# Editing a minibinder against a cupin domain-containing protein from Microbispora rosea

Target: MALDVAACADIIHAVGVWQHGPGVSTDTEADEVFVVLRGSATIEVENGPVLDVGPGDVVLMPGGARTVWTVHETLRKVYAVRP

Starting binder: QDYSGFSGLLRRNPMTINLVLFLYPRRLKSGRTLYVIDVFVNGEFKDTLVAETEEEAIRKAREFLLKFLEFFEDPDEEAVDFIISVLRKMMREQ

The two are predicted to dock like this:
């Protein structure tokens, strides 16, 4: 299901596209909403859930969340950062 | 989420690519709106797009996005359309 992220974002600071090849990386997340366009990954949120994401999935990520991404197939997402 | 931009990556075909646009619509005291868009790739400043109209801003952003996404060797109009739709919303709500 394609979700119109623009209709869900009331105040947007930035917008972008992110792509990650297969592999493992860690990060501290921005306060954002993203939609996965291609690929797949498992996202481990420190002191939080483990998420399996693939095309069409919409994720709300709280700013400051520490994550480990295990990307299984090159993943491309589009995202909007909330102020 | 800009970890690829702050960590530094291989130049050609890097494992992680992060392109982000920051919109600074400036409402001048005259009532005019000047659209300033800063573009970062993997945490590095690449360009500032300046426009006096919404349509000029959109045209410049789209041109940059299409050229940049060719680095993925899989240009993605869906990603471009998403970014453009959000930028348009941002400009209209300012």
């Amino acid at each position: 299901m394609a979700l119109d992220v623009a209709a869900c974002a009331d105040i947007i600071h930035a917008v972008g596209v992110w792509q990650h090849g297969p592999g493992v990386s860690t990060d501290t997340e921005a306060d954002e909403v993203f939609v996965v366009l291609r690929g797949s990954a498992t996202i481990e949120v420190e002191n939080g859930p483990v998420l399996d994401v693939g095309p069409g999935d919409v994720v709300l990520m709280p700013g400051g969340a520490r994550t480990v991404w295990t990307v299984h197939e090159t993943l491309r997402k589009v995202y909007a950062v909330r102020p | 989420q800009d970890y690829s931009g702050f960590s530094g990556l291989l130049r050609r075909n890097p494992m992680t690519i992060n392109l982000v646009l920051f919109l600074y619509p400036r409402r001048l005291k005259s009532g005019r709106t000047l659209y300033v868009i800063d573009v970062f790739v993997n945490g590095e400043f690449k360009d500032t797009l300046v426009a006096e109209t919404e349509e000029e801003a959109i045209r410049k952003a789209r041109e940059f996005l299409l050229k940049f996404l060719e680095f993925f060797e899989d240009p993605d109009e869906e990603a471009v359309d998403f970014i453009i739709s959000v930028l348009r919303k941002m400009m209209r709500e300012q």

None of these binders has been made or tested, and all structures and binding effects are predictions.

## Ile83 to Phe

Phenylalanine in place of Ile83 leaves predicted binding about the same, so the starting design remains the running best. The isoleucine, in the binder's second helix, lies against target Val15, Gly16 and Val17. In a shifted pose, the ring covers target Val33 to Val35 and Val78 to Ala80, apparently trading one hydrophobic patch for another.

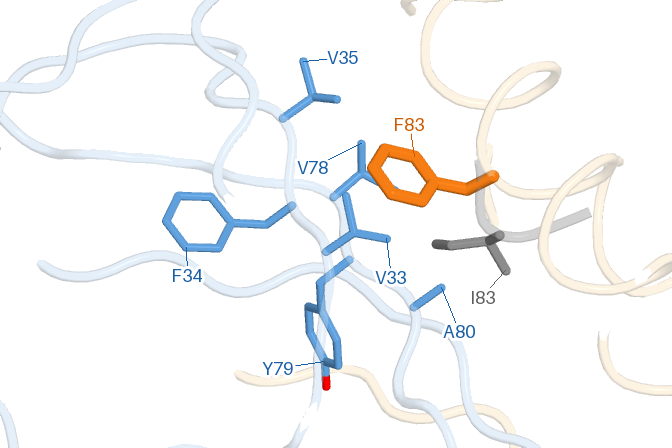
Phenylalanine (new, orange) in place of Ile83 (old, gray, overlaid on the new pose), with target Val33 to Val35 and Val78 to Ala80 in blue. Here and below, any dashes link polar atoms that lie close in one sampled model; a bond that most other predictions lack is treated as absent in the text.

## Leu23 to Asn

Asparagine in place of Leu23 gives a poorer predicted binder and is dropped. This position in the binder's first strand goes from grazing target His13 to forming a backbone hydrogen bond with it, while binder Thr16 loses its hydrogen bond to target His20. Asparagine's weak preference for strands may contribute.

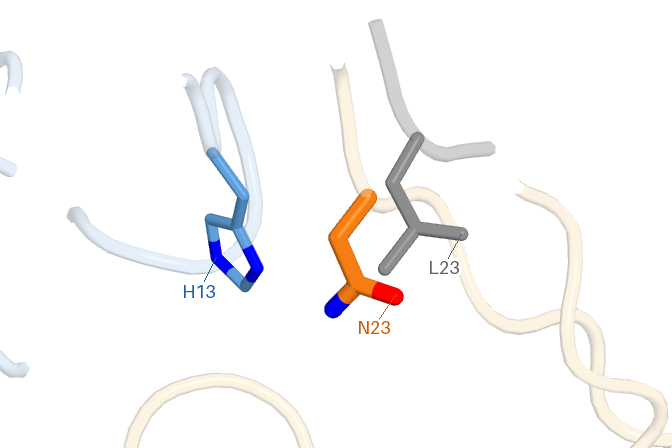
Asparagine in place of Leu23, beside target His13.

## Met90 to Phe

With phenylalanine in place of Met90, the modelled interface improves, making this the running best. The second-helix methionine touches target Ile12 and His13, whereas the ring meets His13 and Ala14. The pose also shifts and binder Val86 reaches target Ala80, so the benefit may lie in how the helix sits.

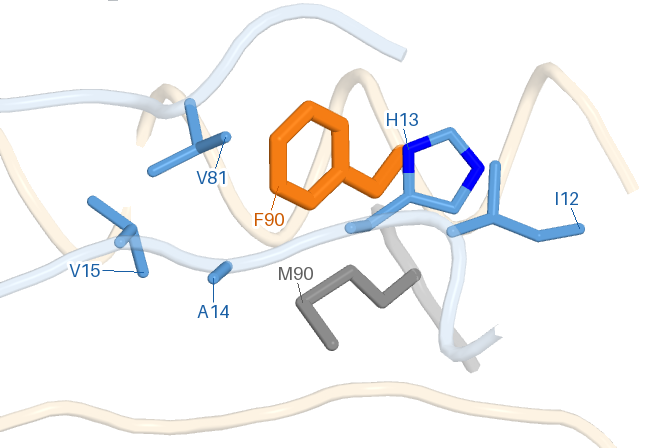
Phenylalanine in place of Met90, with target Ile12 to Val15 and Val81.

## Phe90 to Ala

Alanine in place of Phe90 performs about equally in silico, and phenylalanine stays. Alanine keeps the contact with target His13 and gives up Ala14, which suggests that the previous gain does not depend on an aromatic ring.

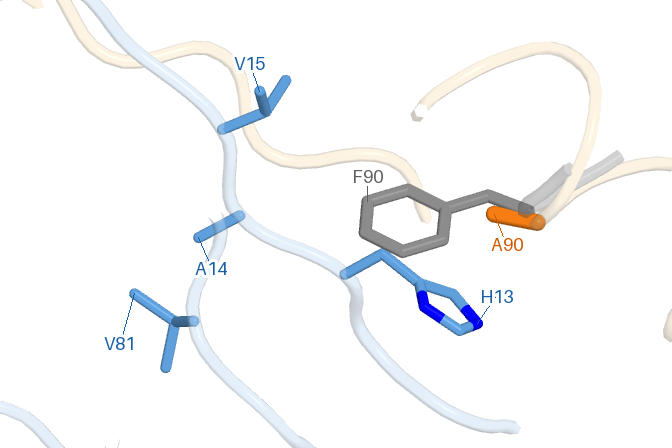
Alanine in place of Phe90, with target His13 to Val15 and Val81.

## Leu21 to Asp

Aspartate in place of Leu21 is predicted to destabilize the complex severely and is discarded. The leucine, in the first strand, pairs its backbone with target Val15, but the mutant cannot be placed reliably on the target. Aspartate is a poor strand former, and its charge is probably costly beside a hydrophobic surface.

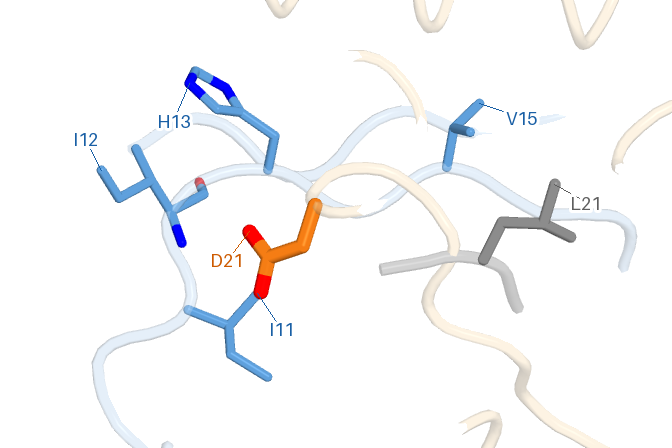
Aspartate in place of Leu21, overlaid on the earlier pose, with target Ile11 to His13 and Val15.

## Phe6 to Leu, Pro25 to Ala, Arg26 to Lys

Leucine in place of Phe6, alanine in place of Pro25 and lysine in place of Arg26 together outperform the running best in silico, and all are carried forward. None of the old residues holds a consistent target contact. Now Leu6, in a binder loop, brushes target Ile12 and Val81, while in the first strand Ala25 grazes target Cys8 and Lys26 rests against it. The pose shifts, bringing binder Tyr24 onto target Ile12. No single edit can take the credit.

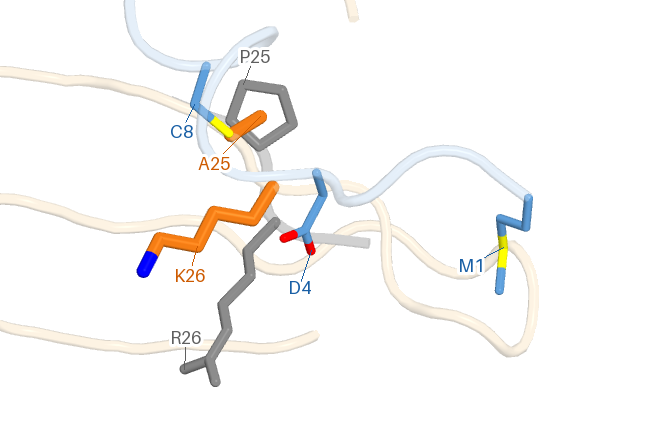
Lysine in place of Arg26 and alanine in place of Pro25, with target Met1, Asp4 and Cys8.

## Phe22 to Ala, Tyr24 to Val, Phe82 to Pro

The modelled interface deteriorates sharply with alanine in place of Phe22, valine in place of Tyr24 and proline in place of Phe82, so none is kept. Binder position 22 loosens its hold on target Ala14, while position 24 still meets target Ile12. Position 82 keeps target Val78 but loses Val15 and Tyr79. Lost packing and a proline within the second helix are both plausible causes.

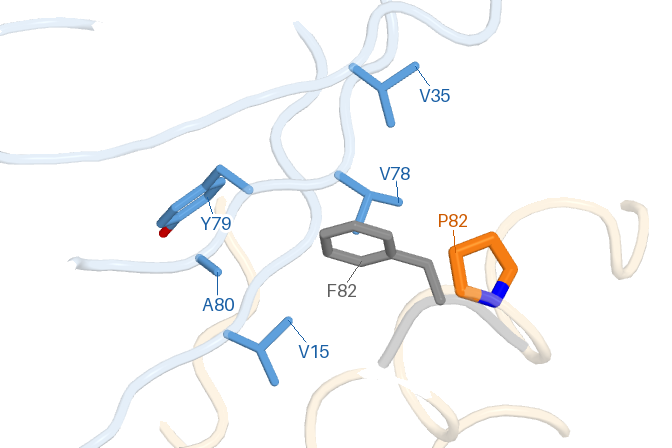
Proline in place of Phe82, with target Val15, Val35 and Val78 to Ala80.

## Leu23 to Thr

Threonine in place of Leu23 is expected to give a weaker binder, and leucine stays. The backbone bond and packing with target His13 survive, but contact with target Val15 goes. Since threonine suits strands well, its result and asparagine's together suggest a need for a larger nonpolar side chain.

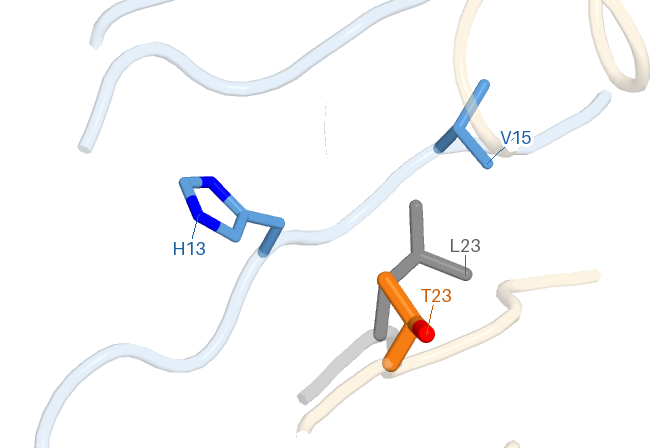
Threonine in place of Leu23, with target His13 and Val15.

## Leu19 to Arg

Arginine in place of Leu19 is predicted to stabilize the complex and becomes the running best. Both residues make the same backbone bond from the first strand to target Val17, and arginine adds no salt bridge. The gain may be indirect: binder Leu21 and Leu65 now lie against target Val15, and binder Leu6 against target Ile12, although binder Asp76 loses its salt bridge to target Arg76.

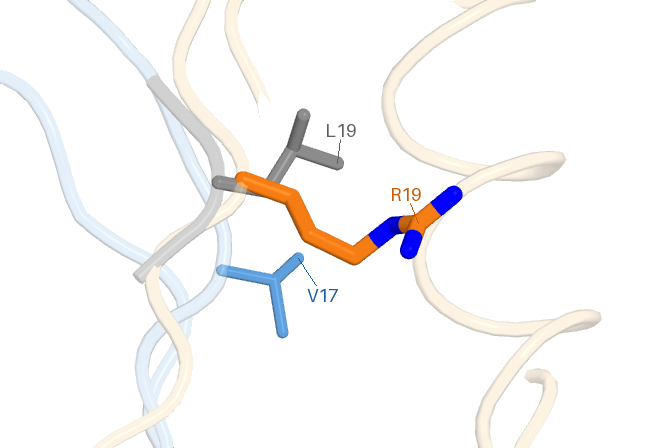
Arginine in place of Leu19, beside target Val17.

## Ile17 to Leu, Arg27 to Phe, Leu65 to Ile

Combining leucine in place of Ile17, phenylalanine in place of Arg27 and isoleucine in place of Leu65 gives a much poorer predicted binder, which is set aside. As the pose shifts, binder position 17 swaps its backbone bond to target Gln19 for packing against Trp18 and His20. Position 27 moves from the fringe of target Val5 to Ala7 onto Cys8. Position 65, in the first helix, leaves target Val15, Gly16 and Val78 and only skims Val17. The strand pairing seems to slip, but which edit drives this is unclear.

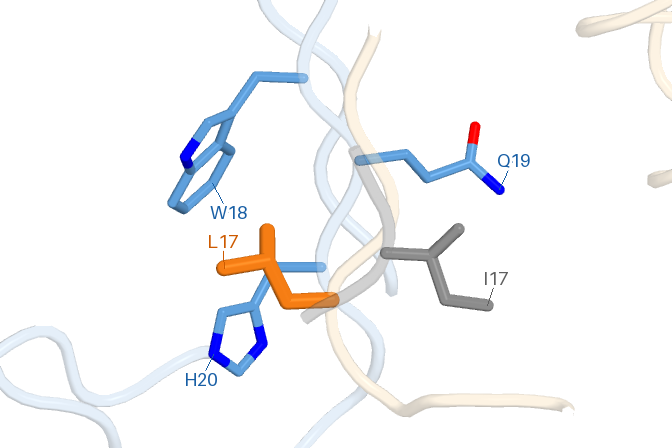
Leucine in place of Ile17, with the old binder overlaid on the new pose and target Trp18 to His20.

## Leu65 to Tyr

Tyrosine in place of Leu65 underperforms badly in silico and is not retained. Leucine fits against target Val15, Gly16 and Val78, whereas tyrosine finds no lasting contact. Binder Phe68 and Leu69 also come off target Val17, suggesting that the bulky ring unseats the first helix.

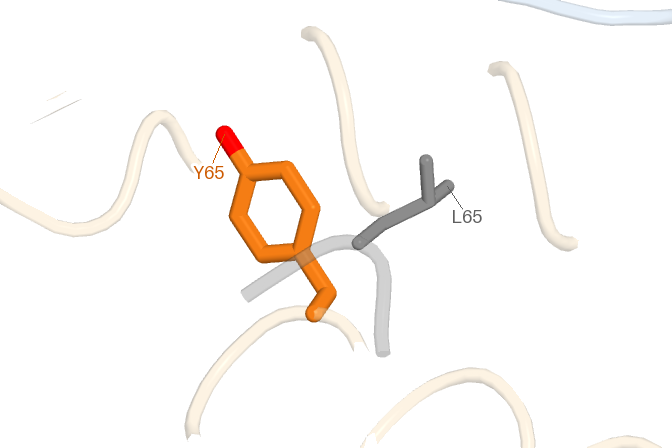
Tyrosine in place of Leu65, with the old binder overlaid on the new pose and no target residue near enough to draw.

## Lys29 to Glu

With glutamate in place of Lys29, the mutant is expected to be a far weaker binder, so lysine stays. This loop lysine only brushes target Leu3, Asp4 and Val5. Glutamate makes no stable contact, the pose shifts, and binder Tyr3 and Leu6 leave target Ile12. Repulsion from target Asp4 is possible, but such light contacts hardly explain the size of the loss.

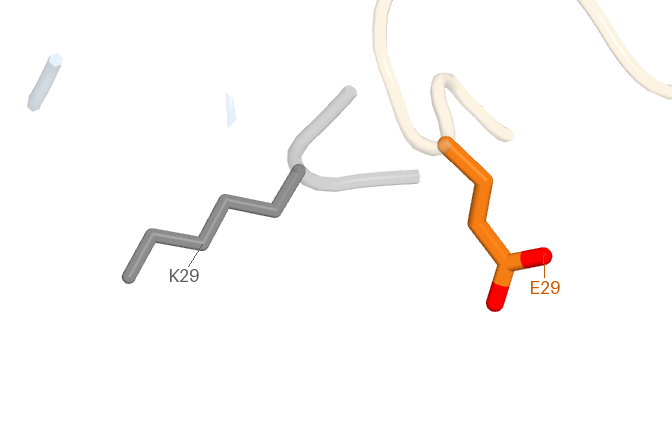
Glutamate in place of Lys29, with the old binder overlaid on the new pose and no target residue within drawing range.

## Leu65 to Ala

Alanine in place of Leu65 is predicted to destabilize the complex greatly and is dropped. Contact with target Val15, Gly16 and Val78 disappears, and binder Leu69 loses target Val17 and Leu37. With both a larger and a smaller residue faring badly, this spot appears to need a close fit.

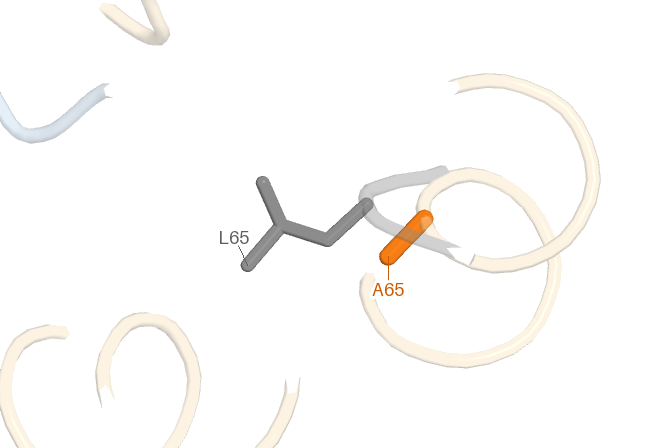
Alanine in place of Leu65, with the old binder overlaid on the new pose and no target residue close enough to show.

## Phe82 to Tyr

Tyrosine in place of Phe82 makes little difference to the modelled interface, and phenylalanine remains. Either ring sits against target Val35 and Val58, so there seems to be room for the hydroxyl but no reward for it.

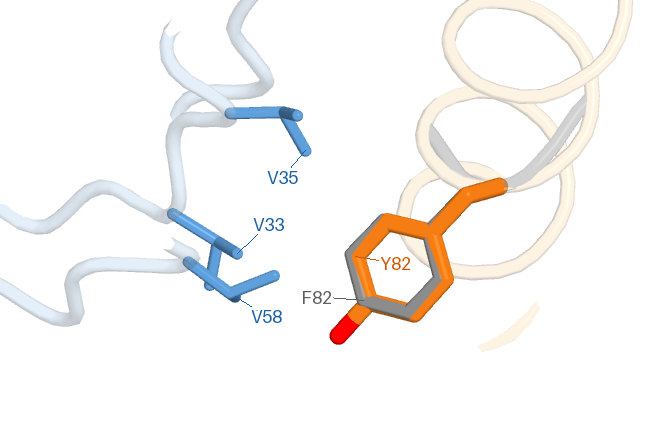
Tyrosine in place of Phe82, with target Val33, Val35 and Val58.

## Arg19 to Gln

Glutamine in place of Arg19 is a comparable predicted binder, leaving the running best unchanged. The backbone bond to target Val17 persists. Positive charge therefore looks unnecessary, and arginine's advantage over leucine may come from being polar.

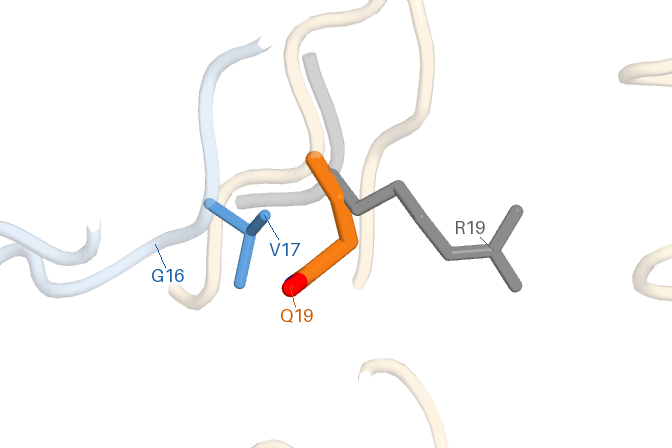
Glutamine in place of Arg19, with target Gly16 and Val17.

## Thr16 to Gly, Lys29 to Asp, Ile83 to Leu

Glycine in place of Thr16, aspartate in place of Lys29 and leucine in place of Ile83 make the modelled interface deteriorate markedly, and all are discarded. In a shifted pose, binder position 16 trades packing against target Trp18 and His20 for a backbone bond to Gly21. Position 29 loses touch with the target, and position 83 leaves target Val35, Tyr79 and Ala80 for Val15 to Val17. The acidic residue at 29 echoes the glutamate mutant, though flexible glycine could also loosen the strand.

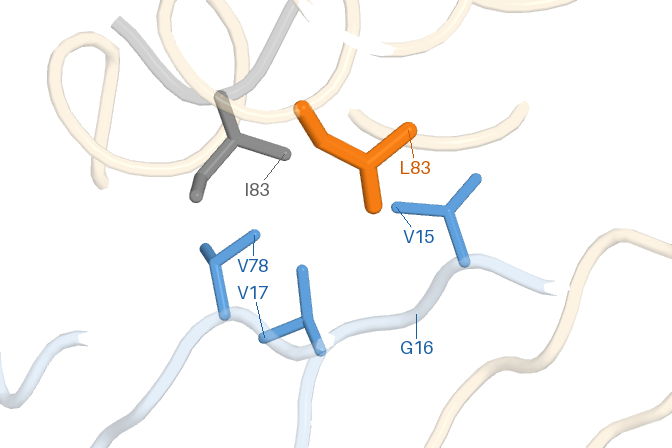
Leucine in place of Ile83, with the old binder overlaid on the new pose and target Val15 to Val17 and Val78.

## Phe22 to Asp, Lys26 to Arg, Lys29 to Val

A mutant with aspartate in place of Phe22, arginine in place of Lys26 and valine in place of Lys29 is expected to bind much more weakly and goes no further. The phenylalanine covers target Ile12 and Ala14, while aspartate merely skims His13 and Ala14. Binder Arg26, unlike the lysine in this pose, grazes target Cys8, and binder Val29 retains only a faint touch on target Asp4. Losing either the ring or Lys29 could be responsible.

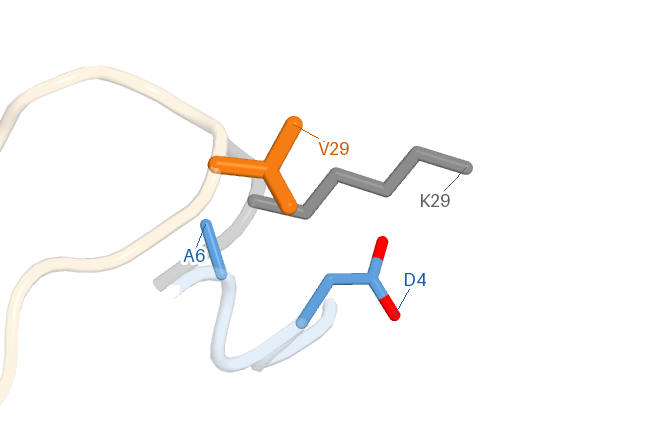
Valine in place of Lys29, with the old binder overlaid on the new pose and target Asp4 and Ala6.

## Asn18 to Arg, Leu21 to Phe, Phe72 to Ile

Arginine in place of Asn18, phenylalanine in place of Leu21 and isoleucine in place of Phe72 underperform heavily in silico and are not adopted. Binder position 18 still meets target Trp18 but loses its hydrogen bond to Tyr79. Position 21 keeps its contacts with target Val15. Position 72, in the first helix, keeps target Arg76 but loses Val17 and Gln19. Those losses are plausible causes, though neither is isolated.

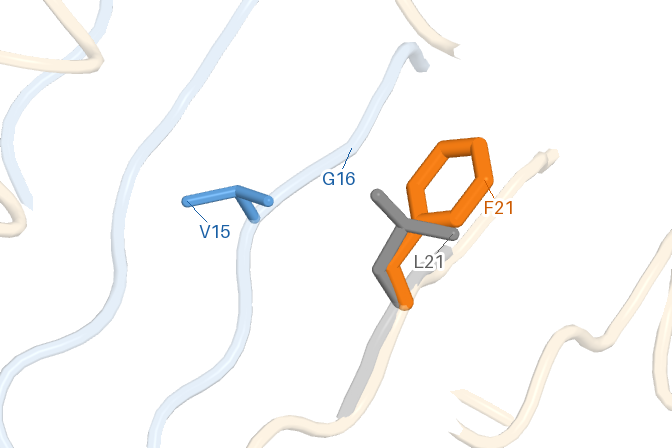
Phenylalanine in place of Leu21, with target Val15 and Gly16.

## The best design and what the target wants

The best design overall carries Leu6, Arg19, Ala25, Lys26 and Phe90. It is a far better predicted binder than the start, with a confidently modelled interface.

Final binder: QDYSGLSGLLRRNPMTINRVLFLYAKRLKSGRTLYVIDVFVNGEFKDTLVAETEEEAIRKAREFLLKFLEFFEDPDEEAVDFIISVLRKFMREQ

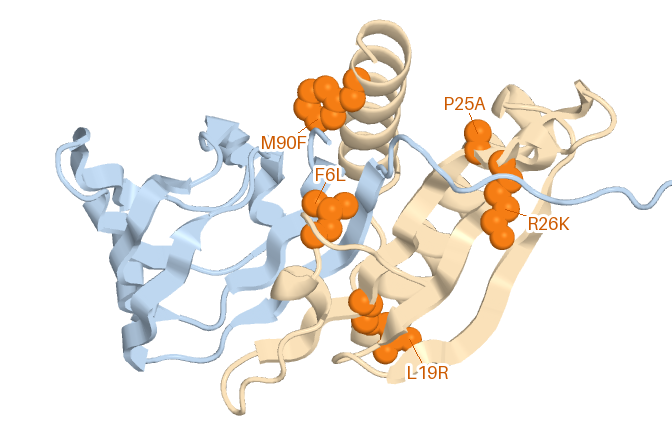
The final complex, with the target pale blue, the binder pale orange and side chains that differ from the start as orange spheres.

The predictions favor a binder strand paired with the target's, with binder positions 17, 19, 21 and 23 bonding through their backbones to target Gln19, Val17, Val15 and His13. Leucine suits 21 and 23, while polar arginine or glutamine suits 19. Binder Phe22, over target Ile12 and Ala14, and binder Asn18, bonded to target Tyr79, look worth keeping, though they were changed only alongside other edits.

The binder's helices supply hydrophobic cover. Leu65 appears to need its particular size against target Val15, Gly16 and Val78, with binder Phe68, Leu69 and Phe72 covering target Val17. The second helix is more forgiving, accepting phenylalanine or tyrosine at 82, isoleucine or phenylalanine at 83, and phenylalanine or alanine at 90.

The predictions argue against aspartate at 21, small polar residues at 23, a much larger or smaller residue at 65, and an acidic replacement for Lys29, however light that lysine's contacts look.